Substitutions in a minibinder against a PqqD family chaperone

The target was a PqqD family peptide modification chaperone from Actinomycetaceae.

Target sequence: MYKLAEEVSWNNVEDGAIVLVERSGEYMHLDKATCDFIDHLTNGQTVEQCIRRVAKIYPDENVTQIRMDYSTILQSLLDQRILEVV

Starting binder sequence: SSLPERRMKRVLREFQREVRRLGITSKEERQKLFLKYKDEINRLIKEIKKEKGLSGSGLADSIRNSAFILKFKVDEDEEEEEEQ

Predicted starting complex, target first:
Amino acid sequence: MYKLAEEVSWNNVEDGAIVLVERSGEYMHLDKATCDFIDHLTNGQTVEQCIRRVAKIYPDENVTQIRMDYSTILQSLLDQRILEVV
Amino acid sequence: SSLPERRMKRVLREFQREVRRLGITSKEERQKLFLKYKDEINRLIKEIKKEKGLSGSGLADSIRNSAFILKFKVDEDEEEEEEQ
């Protein structure tokens, strides 16, 4: 279970969002795929559910690669304090 | 840092200064102010992604490129470059 960190300021752009993490003073660009991932995770979906959704949409894509990419994205979101574990 | 990265830092710094100057504390007012900068920010994101080889299209490219988060620290580096 994940939530958006309390001190994240969210600003939508054409492709995703520009977010400010107040504690670090850094702005980050999150593209649309990452924003969708965050939205699903913060609404109670698991990482596995997100991976399966993408795999259904793109059945020719390698599921192992999709899993690795989402795992990398999730770890980065936690490291940058954009997401928190509930 | 590249020219478009320096311009992005400058735009974001101006936005942040205006938020502070106006005493904006609500999410809705901040997002309304952000609209003034949004077109230039959209253009700069495209330029920076192209520069870094992240401008592929399609979902597979988007997921792969999302593992690389573009970061902009807007405090000291941009002001130092302008002073030089």

All structures and binding effects described here were computed, and none was measured.

1. Leu59Pro+Ile69Met altered binder Leu59, which lay against target Tyr58 from helix 3, and Ile69, a loop residue touching target Met28 and Leu30. The mutant was predicted to bind more tightly and became the working design. Pro59 stayed against Tyr58, while Met69 kept both partners and also reached target Ile73, Ser76 and Leu77. The longer, flexible methionine probably filled this largely nonpolar site better, although proline may have contributed.

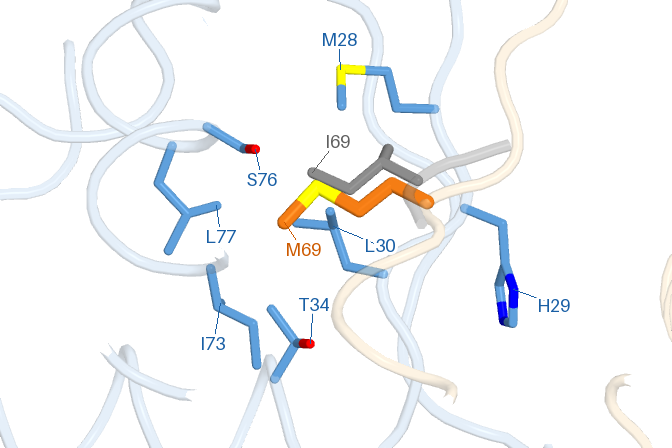
Ile69Met near target Met28, Leu30, Ile73, Ser76 and Leu77, with the old side chain gray, the new one orange and target residues blue. Only one of the repeated predictions is pictured each time, with dashes for its possible hydrogen bonds; the text goes by what most predictions agree on, which may be fewer bonds.

2. In Lys49Leu+Lys71Tyr, binder Lys49 (helix 2) had formed salt bridges with target Asp15 and Asp31, and loop residue Lys71 had rested on target Glu26 and Met28. The calculation strongly disfavored the pair, and it was dropped. Leu49 only grazed target His29, and Tyr71 touched target Met28 and Gln80. Removing positive charges beside acidic residues was the likely cost.

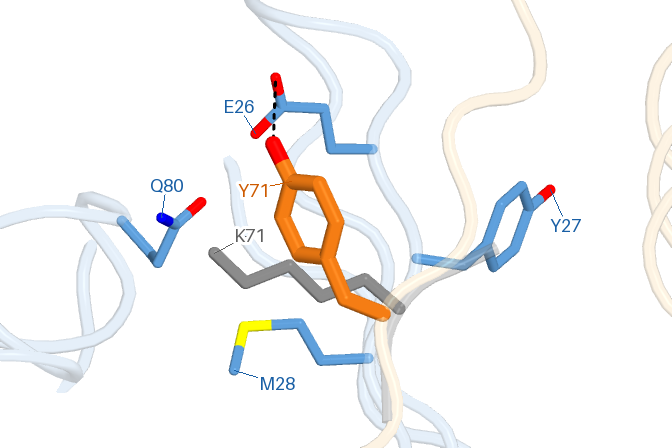
Lys71Tyr with target Glu26, Met28 and Gln80.

3. Ile41Arg+Phe72Tyr changed binder Ile41, on helix 2 against target Ile18, and Phe72, whose loop backbone hydrogen-bonded to that of target Tyr27. A much weaker binder was expected, so the working design stood. Both contacts survived and Tyr72 also leaned on Tyr27, but binder Phe34 and Lys38 lost target Val13. Arginine's charge may have suited the nonpolar Val13 and Ile18 surface poorly.

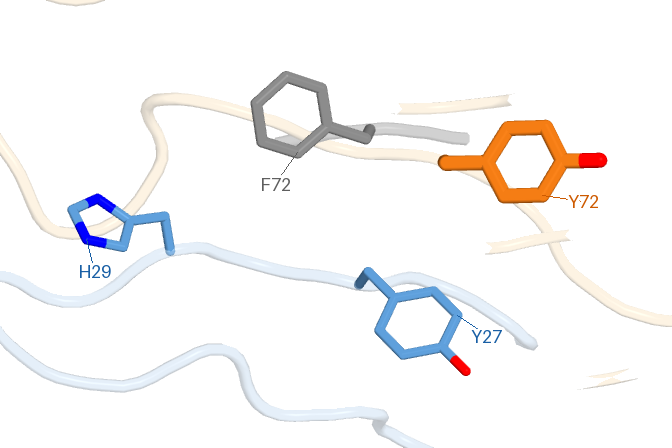
Phe72Tyr with target Tyr27 and His29.

4. Ala60Arg+Arg64Tyr lay in binder helix 3, where Ala60 touched target Glu61 and Arg64 brushed target Gln65 and Asp69. The substitutions were predicted to be harmful and were not kept. Neither new residue held a lasting contact, and binder Ile63 and Ala67 lost target Val54 and Thr72, respectively. The bulkier groups possibly disturbed the seating of the helix.

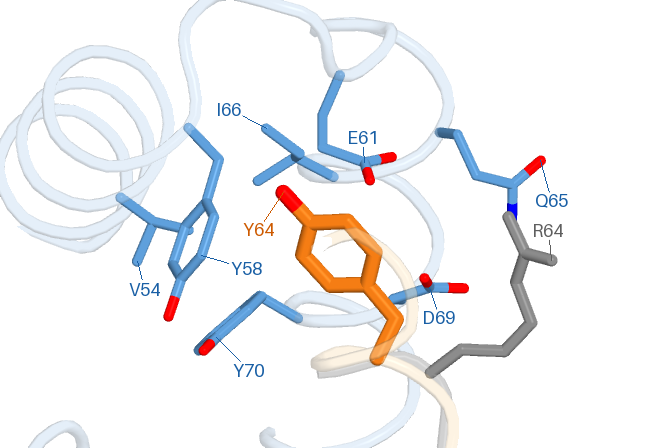
Arg64Tyr with target Tyr58, Glu61, Gln65 and Asp69.

5. Leu12Ile+Phe15Leu concerned binder helix 1, with Leu12 against target Tyr27 and Phe15 marginally touching target Asn11 and Tyr27. The mutant was predicted to bind far more weakly and was discarded. Both new side chains met Tyr27, although helix 2 of the binder lost contacts with target Ser9, Val13 and Asp31. The local contacts did not explain so large an effect.

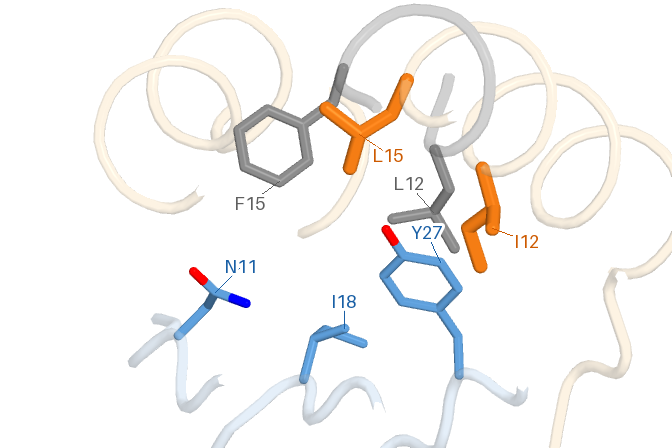
Leu12Ile and Phe15Leu with target Asn11, Ile18 and Tyr27.

6. Lys38Gln+Ile45Lys replaced two residues of binder helix 2: Lys38 had touched target Val13, and Ile45 had covered target Val13, Ile18 and His29. The pair was predicted to destabilize the complex greatly and was set aside. Gln38 hydrogen-bonded to the target backbone at Asn12, and Lys45 to His29 and the backbone at Glu14 and Asp15. These bonds apparently could not offset the lost nonpolar cover and the broken salt bridges to target Glu14 and Asp15.

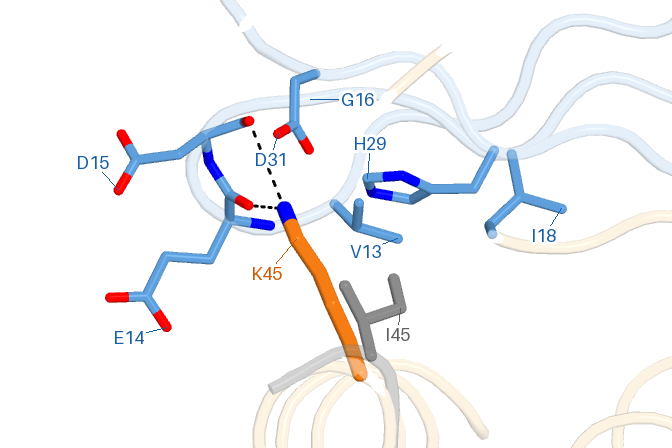
Ile45Lys with target Val13, Glu14, Asp15, Ile18 and His29.

7. Glu14Gln+Gln16Leu returned to binder helix 1, where Glu14 had no regular partner and Gln16 hydrogen-bonded to target Tyr27. The calculation disfavored this mutant, leaving the working design unchanged. Gln14 remained unengaged, and Leu16 merely skimmed target Leu20 and Tyr27. Leucine's side chain cannot hydrogen-bond, which plausibly accounted for the loss.

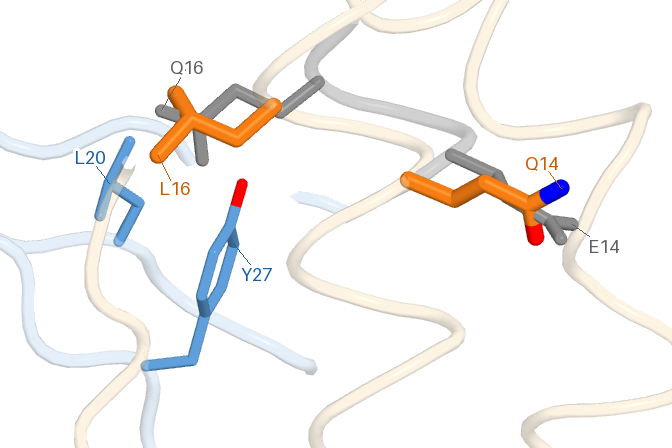
Gln16Leu and Glu14Gln with target Leu20 and Tyr27.

8. Glu51Asp+Ser66Ala combined binder Glu51, on helix 2 without a stable target contact, and Ser66, on helix 3 and hydrogen-bonded to target Asp31. The pair was predicted to be harmless, with no clear gain, and was not adopted. Asp51 also found no partner, while Ala66 sat against Asp31 and bonded to it through the backbone. The serine hydroxyl therefore seemed dispensable.

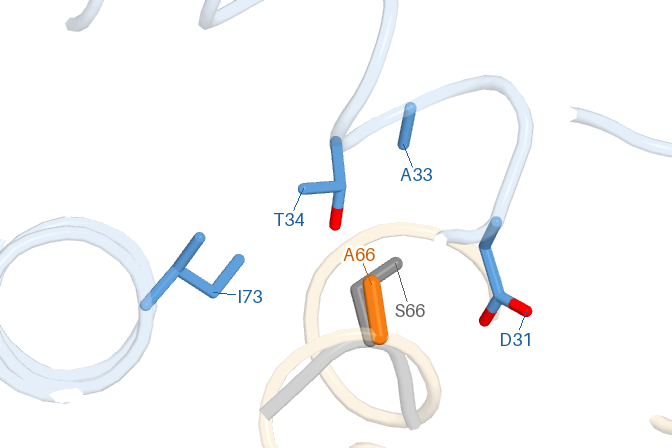
Ser66Ala with target Asp31, Ala33, Thr34 and Ile73.

9. In Ser62Arg+Arg64Lys, both on binder helix 3, Ser62 had lightly touched target Asp31 and Ala33, and Arg64 had brushed target Gln65 and Asp69. The mutant was expected to be a weaker binder and was dropped. Arg62 lay against target Tyr58 and hydrogen-bonded to it, but Lys64 held no partner, and binder Lys49 lost its salt bridge to target Asp31. The new bond may have come at the expense of the fit elsewhere.

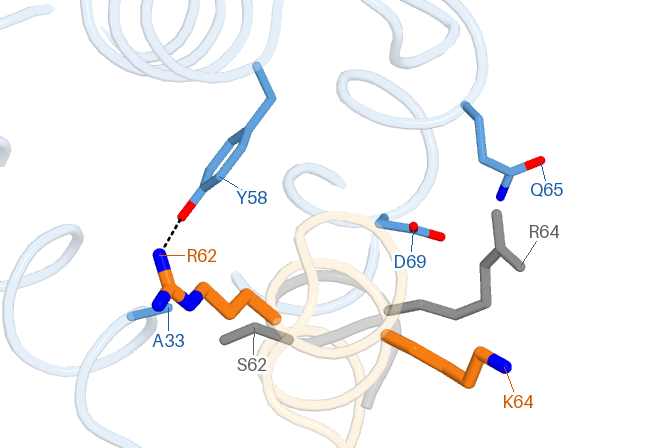
Ser62Arg and Arg64Lys with target Ala33, Tyr58, Gln65 and Asp69.

10. Arg30Val+Lys71Asp removed two positive charges. Binder Arg30 (helix 2) had touched target Ser9 and hydrogen-bonded to Asn11 and the Trp10 backbone, while Lys71 had rested on target Glu26 and Met28. Weaker binding was predicted, and neither substitution was retained. Val30 scarcely reached Asn11, and Asp71 placed a negative charge near Glu26. Lost hydrogen bonds and charge repulsion probably both mattered.

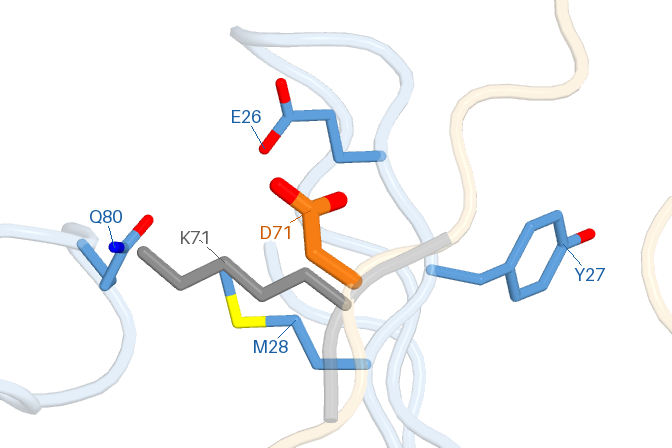
Lys71Asp with target Glu26, Met28 and Gln80.

11. Ser62Lys+Ser66Ala changed both serines of binder helix 3, the first grazing target Asp31 and Ala33 and the second hydrogen-bonded to Asp31. The pair was predicted to stabilize the complex, and this mutant became the working design. Lys62 just reached Ala33, Ala66 sat against Asp31, and binder Ala67 gained target Ile73. The neutral result of mutant 8 hinted at a role for Lys62, but no salt bridge appeared and neither substitution was tested alone. Better helix formation or general attraction to the acidic target was possible.

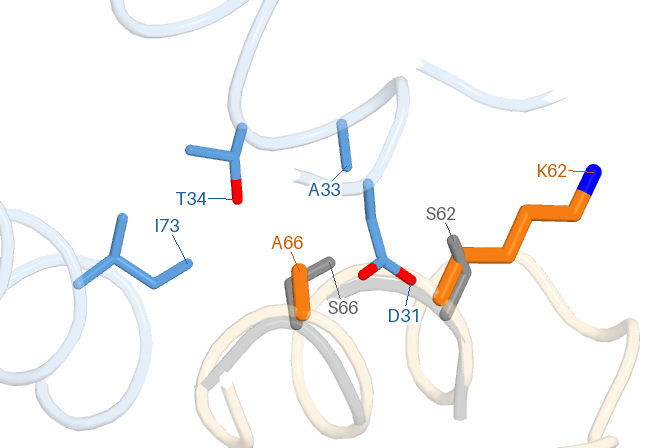
Ser66Ala and Ser62Lys with target Asp31, Ala33, Thr34 and Ile73.

12. Arg64His+Leu70Phe altered binder Arg64, now resting on target Asp69, and loop residue Leu70, which met target His29 through both its side chain and a backbone hydrogen bond. The calculation disfavored the pair, and it was not carried forward. His64 made only slight contact with Asp69. Phe70 kept His29 and reached target Ile18, which binder Ile45 lost. The ring may have crowded Ile45, and histidine probably complemented Asp69 less well than arginine.

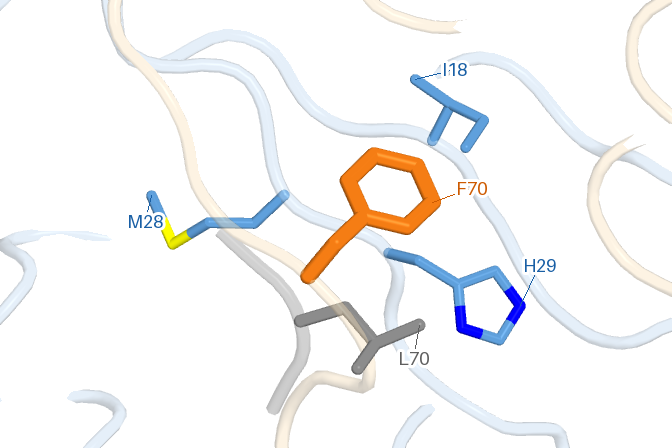
Leu70Phe with target Ile18, Met28 and His29.

13. Met69Leu+Leu70Phe changed adjacent binder loop residues: Met69, nestled among target Met28, Leu30, Ile73, Ser76 and Leu77, and Leu70, paired with target His29. This was predicted to be very harmful, and the working design was kept. Leu69 left its site for His29, while Phe70 held its backbone bond and touched target Ile18, Met28 and His29. Since mutant 12 shared Phe70 and suffered less, vacating the methionine site probably added to the damage.

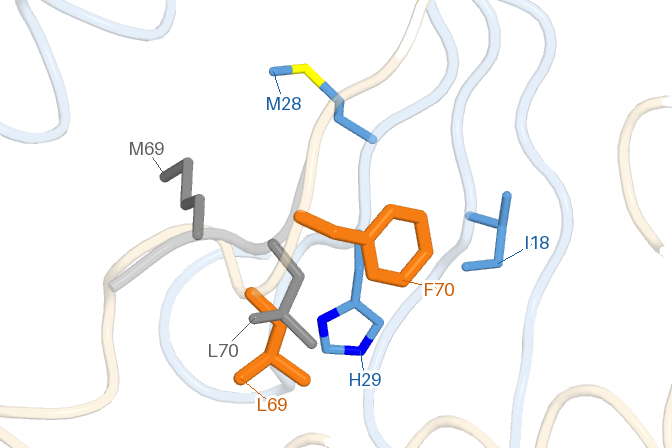
Met69Leu and Leu70Phe with target Ile18, Met28 and His29, the old binder laid onto the new pose.

14. In Asn42Ala+Ala66Pro, binder Asn42 (helix 2) had touched target Glu14 and hydrogen-bonded to its backbone, and Ala66 had sat against target Asp31. The mutant was expected to be a far weaker binder and was discarded. Ala42 only brushed target Val13 and Glu14, and Pro66 had no lasting contact. Alanine could not supply the side-chain hydrogen bond, and proline, lacking a backbone NH, may have distorted helix 3.

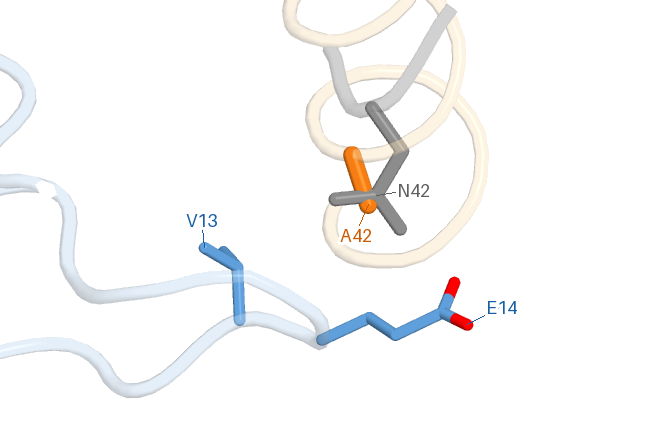
Asn42Ala with target Val13 and Glu14.

15. Lys49Arg+Phe72His replaced binder Lys49, salt-bridged to target Asp31, and Phe72, which lay against target Tyr27 and paired with its backbone. Much weaker binding was predicted, so both substitutions were dropped. Arg49 hydrogen-bonded to target His29 instead, His72 disengaged, and binder Gln16 and Gln31 lost their bonds to target Tyr27 and Trp10, respectively. Keeping the charge did not preserve the salt bridge, and the smaller, more polar ring probably anchored the loop poorly.

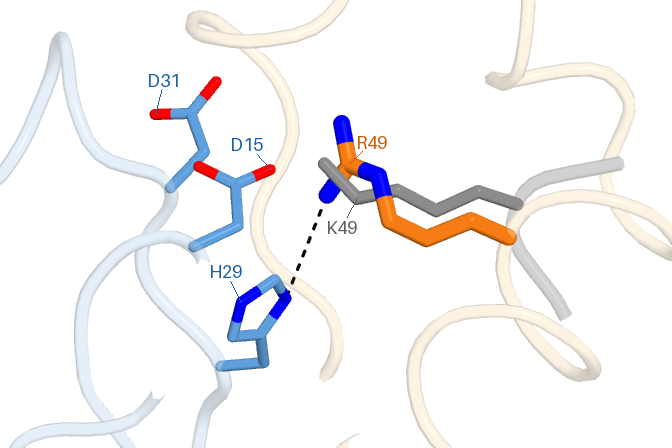
Lys49Arg with target Asp15, His29 and Asp31.

16. Ile41Tyr+Pro59His put aromatic rings in place of binder Ile41, against target Ile18, and Pro59, against target Tyr58. The pair was predicted to destabilize the complex severely and was not kept. Tyr41 spread over target Val13, Ile18 and His29, hydrogen-bonding to the last, and His59 bonded to Tyr58. However, binder Arg30, Arg64 and Ala67 lost target Asn11, Asp69 and Ile73, respectively. As in mutant 3, a larger residue at position 41 may have shifted the binder.

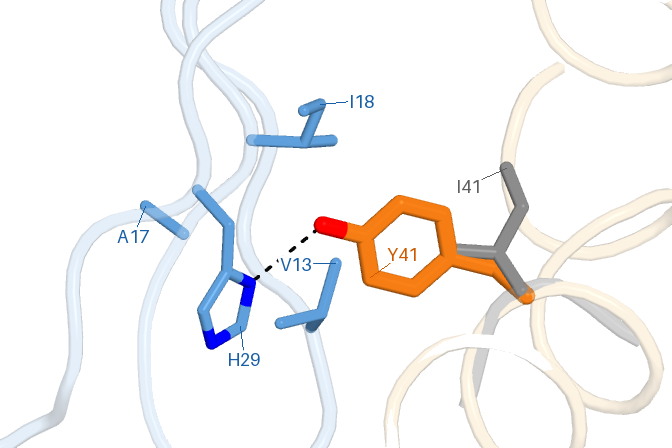
Ile41Tyr with target Val13, Ile18 and His29.

17. Ala66Ser+Leu70Gln made two binder positions polar, Ala66 beside target Asp31 and Leu70 against target His29. The substitutions were predicted to be harmful, and the working design stood. Ser66 regained its hydrogen bond to Asp31, while Gln70 kept the backbone bond to His29 but no longer lay against it. Because serine and alanine seemed comparable in mutant 8, losing the leucine contact was the likelier cause.

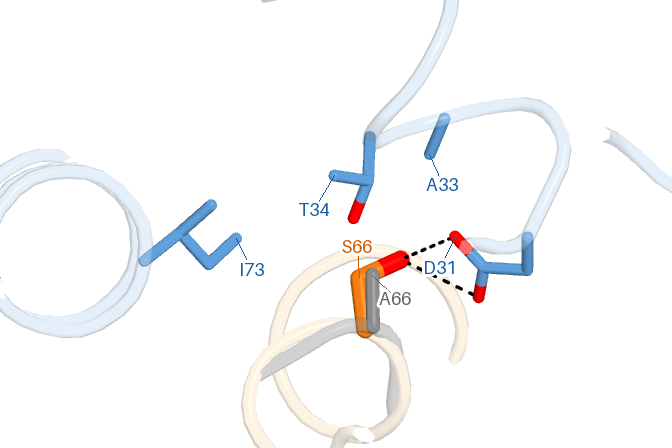
Ala66Ser with target Asp31, Ala33, Thr34 and Ile73.

18. Phe68Glu+Phe72Trp changed the binder loop at Phe68, which had no regular target partner, and Phe72, which touched and backbone-paired with target Tyr27. The mutant was predicted to bind more weakly and was set aside. Glu68 stayed unengaged, and Trp72 lost Tyr27 and only grazed target His29. The larger ring possibly did not fit the position needed for backbone pairing.

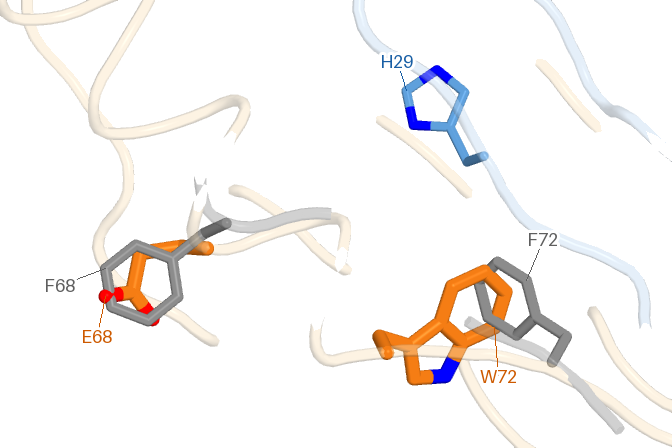
Phe72Trp and Phe68Glu with target His29, the old binder laid onto the new pose.

Mutant 11, carrying Leu59Pro+Ser62Lys+Ser66Ala+Ile69Met, was the best design overall. It was expected to be a much stronger binder than the starting design, and its interface was predicted with confidence.

Final binder sequence: SSLPERRMKRVLREFQREVRRLGITSKEERQKLFLKYKDEINRLIKEIKKEKGLSGSGPADKIRNAAFMLKFKVDEDEEEEEEQ

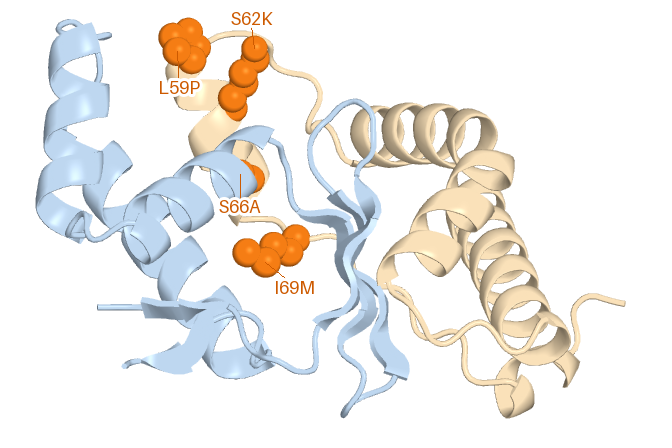
The final complex, with the target pale blue, the binder pale orange and side chains that differ from the start as orange spheres.

With the caveat that every substitution was tested in a pair, the predictions favored a binder loop running along the target's strand. Met69 filled the site between target Met28, Leu30, Ile73, Ser76 and Leu77, while Leu70 and Phe72 paired with the backbone of target His29 and Tyr27. On the binder helices, they favored Ile41 and Ile45 over the nonpolar patch around target Ile18, and small Ala60 and Ala66 at close approaches. Polar positions in the favored design had matching partners: binder Gln16, Arg30 and Asn42 hydrogen-bonded to target Tyr27, Asn11 and Glu14, respectively, and binder Lys49, Arg64 and Lys71 lay near the target's acidic Asp31, Asp69 and Glu26.

The calculations disfavored mutants with charged or bulky residues over the Ile18 patch, an acid near target Glu26, proline at binder position 66, or a different ring at position 72. Additional hydrogen bonds brought no predicted benefit when they came with the loss of existing contacts.